Q: The target is a VOC family protein from Microbacteriaceae: MVSRIDAINITARDHESLGAFWQQLLALQEDPDNPNNPGDPVTVFLTEPVAVNFVFQPADEGKEFTPRIHFDLNPVGSTRDEEVERLKGLGATVVADRRRENGSGYVTMSDVDGNEFCVQRSPEEVAAAGH
The starting design is a 67-residue minibinder: SYLVLAKQETEEYEEYDDNGDYYLEREETFYLRSNKGFELIIYLHDEYIRYPNGDYEEKDSISFELR

In silico complex, binder last:
């Protein structure tokens, strides 16, 4: 069983310039019904040859290294909550729990080296929610 | 189609030079493989230097390659 990468988050001090550069170079798409606003994260995506989202994020103050990346994951063959507990058993820690009562949301975790990632709902859970 | 992380390589260098400058360099390579036989590779290169007076410089780069 493997988690799928839903999104690649890239943190940069000039996230808009970086996003525009890679959008043009990789021919990434933008959602015409949800356009990127000035100052907000820049979300662009591929559908071919692979489906993946790129999210260019503004940098938090005090960061020593930019750009930085983290992955948003969809567990396959388990629920989000099952995967969170499994990863805790492997030594990952919860950095922020952003799960909501309606079942939506995600958990930001850190691996044993301090690399952060987000565990989202499985594709099956998203499908069951009618989305 | 979907991507999984197939491999990650990380390398860090740290040194102090004779002037008291602190240098840190990190290189990361992520190999994301699709179920369709394609590969997306992410290259990160980050450099940091701190001077004795507390000033610092950063140089960051990222590149993507689709194979």
């Amino acid at each position: 069983m493997v988690s799928r990468i839903d999104a690649i988050n890239i943190t940069a001090r000039d996230h808009e310039s970086l996003g525009a550069f890679w959008q043009q170079l990789l021919a990434l798409q933008e959602d015409p019904d949800n356009p990127n606003n000035p100052g907000d994260p820049v979300t662009v995506f591929l559908t071919e040859p692979v489906a993946v989202n790129f999210v260019f994020q503004p940098a938090d103050e005090g960061k020593e290294f930019t750009p930085r990346i983290h992955f948003d994951l969809n567990p396959v063959g388990s629920t989000r909550d099952e995967e969170v507990e499994r990863l805790k058993g492997l030594g990952a820690t919860v950095v922020a729990d952003r799960r909501r009562e309606n079942g939506s949301g995600y958990v930001t975790m850190s691996d044993v080296d301090g690399n952060e990632f987000c565990v989202q709902r499985s594709p099956e859970e998203v499908a069951a929610a009618g989305h | 189609s979907y991507l999984v992380l197939a491999k990650q390589e990380t390398e860090e260098y740290e040194e102090y030079d004779d002037n008291g400058d602190y240098y840190l360099e990190r290189e990361e390579t992520f190999y994301l493989r699709s179920n369709k036989g394609f590969e997306l590779i992410i290259y990160l290169h980050d450099e940091y230097i701190r001077y004795p007076n507390g000033d610092y410089e950063e140089k960051d780069s990222i590149s993507f390659e689709l194979r």
What does the site look like?

A: Every structure and outcome here is a computed prediction, with no binding measurements behind it. The binder's strands cover a hydrophobic surface that includes target I8, I10, W22, F54, I69 and F71, bordered by target R13 and a loop running from E64 to R68. Binder L3 makes a backbone hydrogen bond with target I5. Each round mutates the template, meaning the best design so far.

Q: What happens to binding if we go with Y2E/R26M?

A: Predicted binding gets weaker. In the template, binder Y2 rests against target R4 from a loop, while binder R26 in strand 2 has no steady partner. The variant cannot be placed reliably, and neither mutation can be blamed alone.

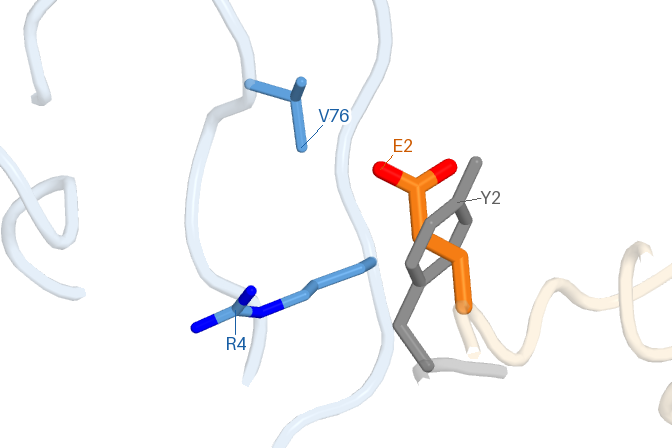
Y2E near target R4 and V76, with the old side chain gray, the new one orange and target residues blue. The close-ups each come from a single predicted structure, whose polar contacts are dashed; only those that persist from model to model count as bonds in the text.

Q: Does F38H/L44N leave binding unchanged?

A: No, predicted binding goes up, and both strand 3 mutations enter the template. Binder H38 touches target P49 and V50, as the phenylalanine does. Binder N44 keeps the leucine's contact with target I69 and adds a hydrogen bond to target R68, although binder D46 loses its salt bridge to that arginine. An amide may suit this polar border, but its effect is not isolated.

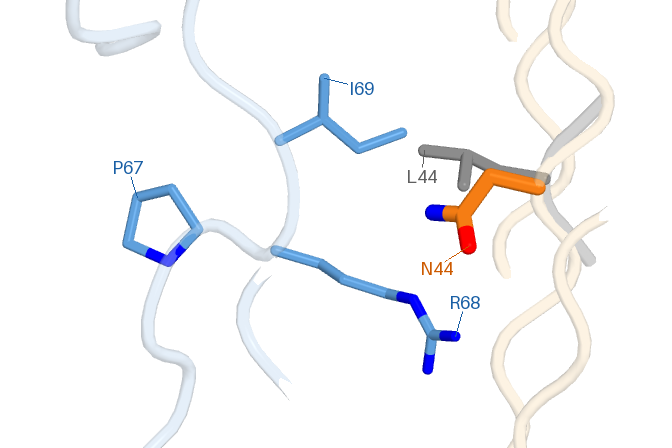
L44N with target P67, R68 and I69.

Q: Does Y48R strengthen the binder's hold on the target?

A: No, the modelled hold weakens. Binder Y48, in strand 3, hydrogen-bonds to target E64 and lies against E64 and F65. Arginine only grazes target F65, so its positive charge apparently cannot make up for the ring's fit.

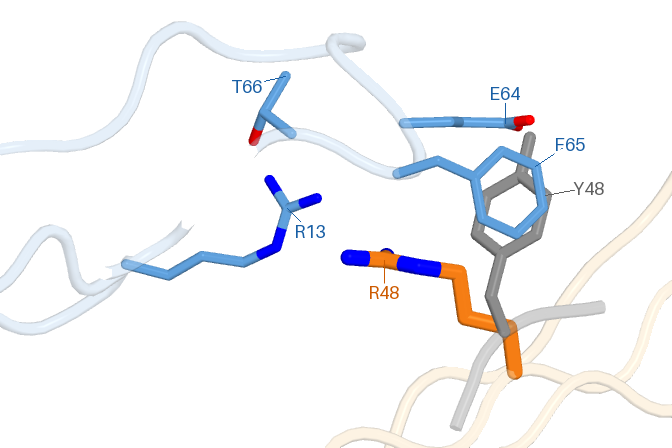
Y48R with target R13, E64, F65 and T66.

Q: Does L5A/L32R weaken or strengthen binding?

A: It weakens predicted binding sharply, leaving no dependable pose. Binder L5 in strand 1 touches target F71, and binder L32 in strand 2 touches target I8 and F71. Shrinking one and charging the other probably spoils this hydrophobic patch, though their shares are unknown.

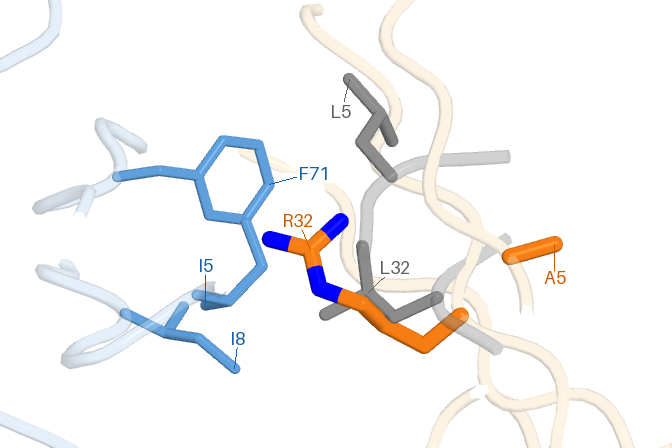
L5A/L32R laid onto the template's pose, with target I5, I8 and F71.

Q: With F64Y, would the complex be more or less stable?

A: Far less stable, the prediction says, with no clear placement. Binder F64, in strand 4, nestles among target I10, W22, L26 and F54. Tyrosine adds just a hydroxyl, which suggests this pocket has little room or tolerance for polarity.

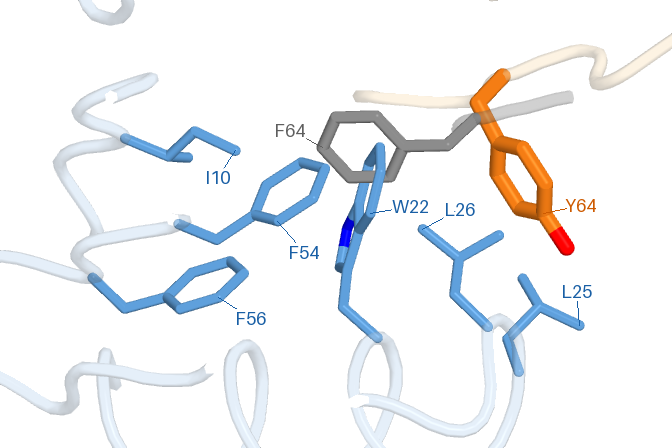
F64Y with target I10, W22, L26 and F54.

Q: What happens to binding with Y2K?

A: It is predicted to weaken. Lysine touches target R4 as tyrosine does, but binder S1, L3 and L40 lose contacts. Placing a positive charge beside an arginine may be unfavorable, or the ring may simply fit better.

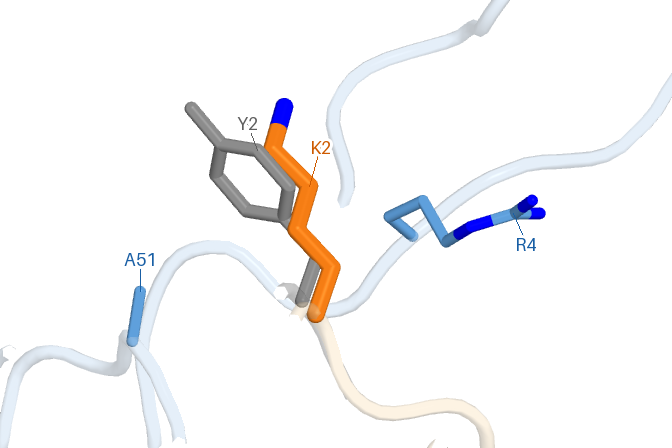
Y2K with target R4 and A51.

Q: Does F64W leave binding unchanged?

A: No, computed binding drops steeply, and the pose becomes uncertain. Tryptophan is largely hydrophobic but bulkier than phenylalanine. Taken with F64Y, this points to a size limit in the pocket between target I10, W22, L26 and F54.

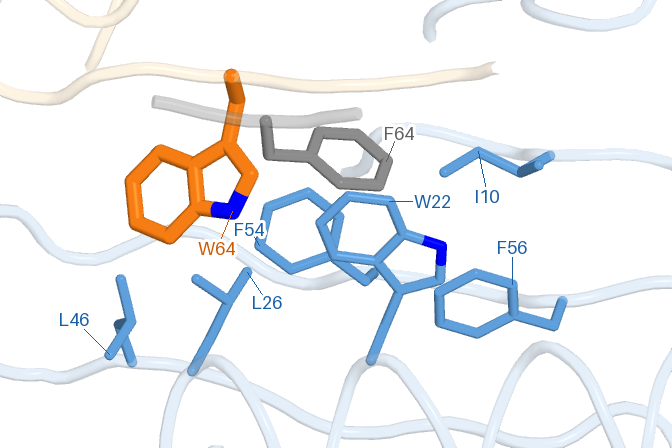
F64W with target I10, W22, L26 and F54.

Q: Does L24Y strengthen the binder's hold?

A: Yes, it strengthens predicted binding and joins the template. Both side chains reach target F65 from strand 2, and a ring may suit that aromatic neighbor. Around target R68, binder D46 regains its salt bridge, binder S61 gains a backbone hydrogen bond, and binder D60 loses its salt bridge, so the benefit could be partly indirect.

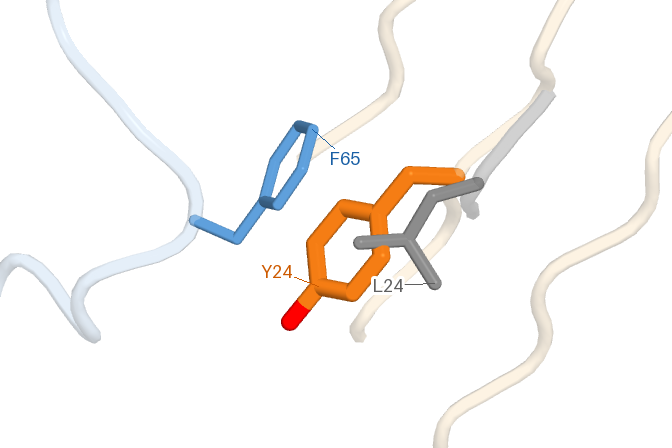
L24Y with target F65.

Q: Does I62K weaken or strengthen binding?

A: It weakens modelled binding. Binder I62, in strand 4, sits against target I10, L18 and I69. Lysine keeps the first two and adds a backbone hydrogen bond to target W22, but binder N44 and S61 lose their hydrogen bonds to target R68. A charge probably fits poorly among these nonpolar side chains.

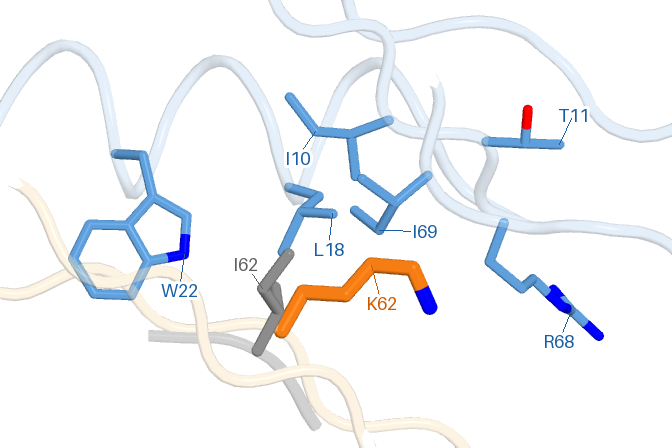
I62K with target I10, L18, W22, R68 and I69.

Q: Would Y24L/L40I make the complex more or less stable?

A: Less stable, as computed. Binder L24 still meets target F65, but the bond from binder S61 to target R68 disappears. In strand 3, binder L40 brushes target I8, V52 and F54, whereas isoleucine brushes only V52. Undoing L24Y could explain the loss, so the effect of L40I is unclear.

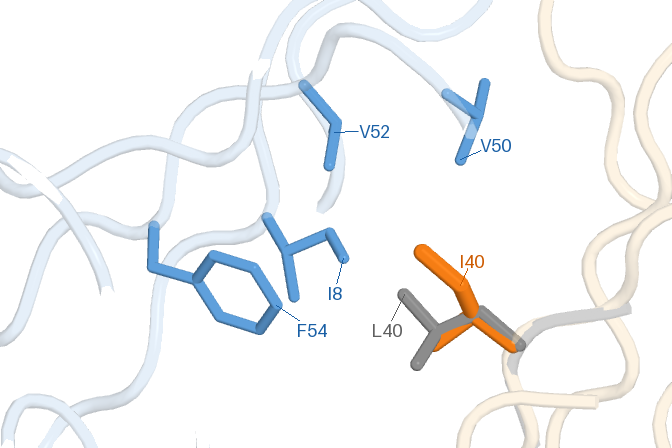
L40I with target I8, V50, V52 and F54.

Q: What happens if we go with Y48R on the current template?

A: Predicted binding again gets weaker. Here the tyrosine only skims target E64, while arginine settles against target F65. The contacts do not explain this result.

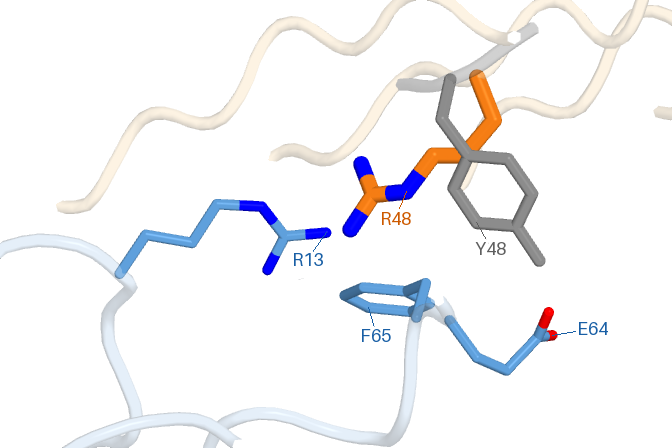
Y48R with target R13, E64 and F65.

Q: Does F30L/I62L leave binding unchanged?

A: No, predicted binding falls a long way. In strand 2, binder L30 retains the phenylalanine's contacts with target I69 and F71. Binder L62 keeps target I10 but lets go of L18 and I69, and hydrogen bonds to target R68 are lost. The missing ring, the altered branching or both may loosen the packing.

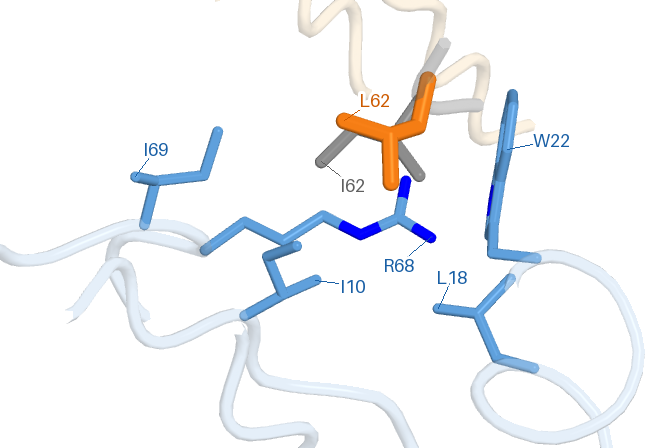
I62L with target I10, L18, W22, R68 and I69.

Q: Does D60L strengthen the binder's hold?

A: Yes, the modelled hold strengthens, and the template takes on D60L. In strand 4, the aspartate lies against target R68 without a salt bridge. Leucine meets target F65 instead, and binder Y48 gains contact with target T66. Trading an unpaired charge for hydrophobic packing plausibly accounts for the gain.

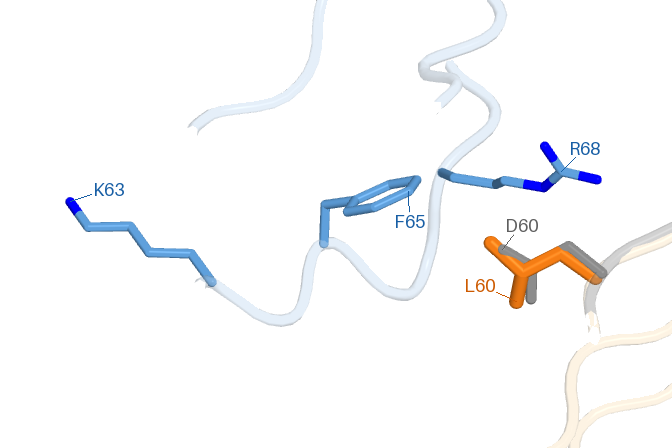
D60L with target K63, F65 and R68.

Q: Does L40Q/I62L weaken or strengthen binding?

A: It greatly weakens predicted binding, and no convincing pose emerges. Glutamine brings a polar group near target I8, V52 and F54, while I62L reshapes a side chain touching target I10, L18, R68 and I69. Both rounds with I62L fare badly, which makes it suspect, but neither isolates it.

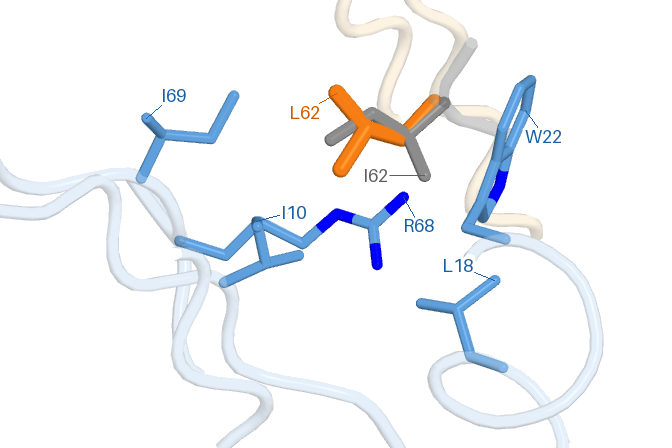
I62L laid onto the template's pose, with target I10, L18, R68 and I69.

Q: With V4P, would the complex be more or less stable?

A: It is expected to be much less stable, with no settled arrangement. Binder V4 touches target V2 from strand 1. Proline lacks an amide hydrogen and constrains the backbone, so it may disrupt the adjacent pairing of binder L3 with target I5.

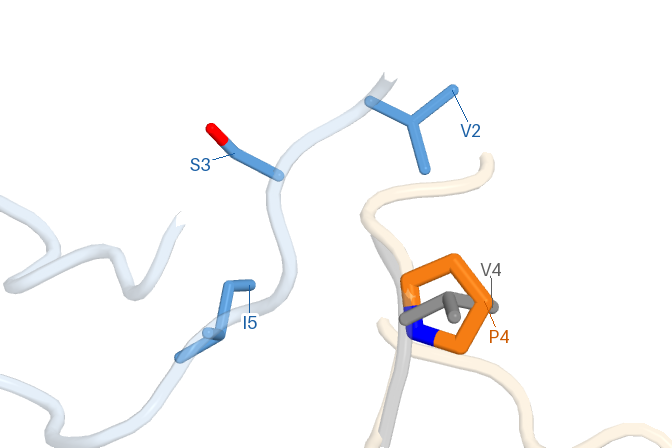
V4P with target V2, S3 and I5.

Q: What happens to binding with L5A/E58Y?

A: It gets far weaker in the prediction, and the binder's position is unresolved. Binder L5 lightly touches target I5 and F71, while binder E58 in strand 4 forms a salt bridge with target R13. Tyrosine cannot supply that charge, though L5A may also contribute.

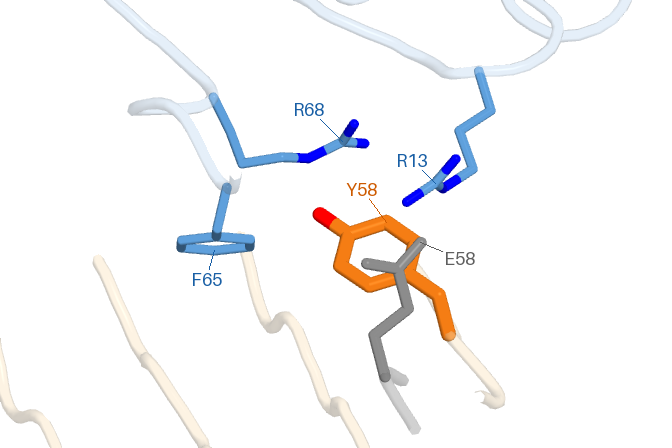
E58Y with target R13, F65 and R68.

Q: Does E58M leave binding unchanged?

A: No, computed binding goes down sharply. Methionine still lies against target R13 but cannot form the salt bridge, and contacts with target F65 and T66 slip elsewhere. This suggests that the charge matters more than touch alone.

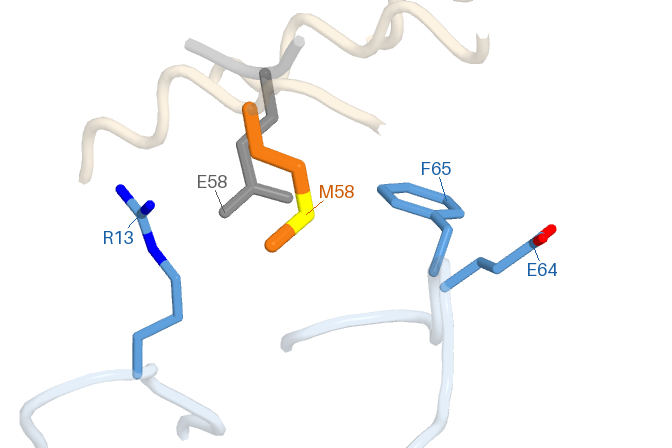
E58M with target R13, E64 and F65.

Q: Does I62F strengthen the binder's hold?

A: No, predicted binding gets much weaker. The ring keeps target I10 and I69 but exchanges target L18 and R68 for W22 and F56. Binder F64 also loses target I10, so the extra bulk may crowd its neighbor.

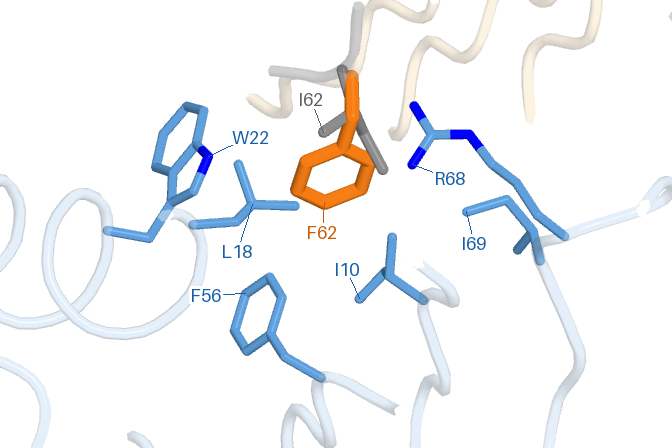
I62F with target I10, L18, W22, F56, R68 and I69.

Q: Which design comes out best?

A: The one carrying L24Y/F38H/L44N/D60L, which has a confidently modelled interface and is predicted to bind far better than the start: SYLVLAKQETEEYEEYDDNGDYYYEREETFYLRSNKGHELIIYNHDEYIRYPNGDYEEKLSISFELR

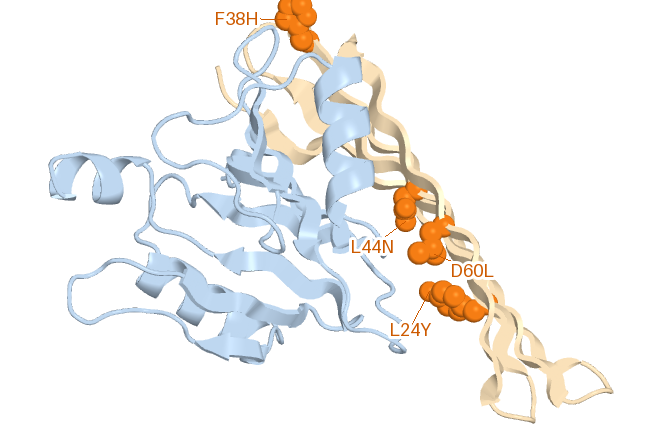
The final complex, with the target pale blue, the binder pale orange and side chains that differ from the start as orange spheres.

Q: What does this target want from a binder?

A: The predictions favor a closely fitted hydrophobic center: phenylalanine at binder position 64 against target I10, W22 and F54, and isoleucine at binder position 62 against target I10, L18 and I69. Binder F30 and L32 cover the patch around target F71, though the case for keeping them rests on paired mutations.

At the border, they favor binder E58 for its salt bridge to target R13, leucine at binder position 60 against target F65, and tyrosines at binder positions 2, 24 and 48. Binder N44, which hydrogen-bonds to target R68, is favored together with binder H38.

They argue against larger rings at binder position 64, a positive charge or a ring at 62, removing the charge at 58, lysine at 2, arginine at 48, and proline at 4, beside the backbone pairing with the target.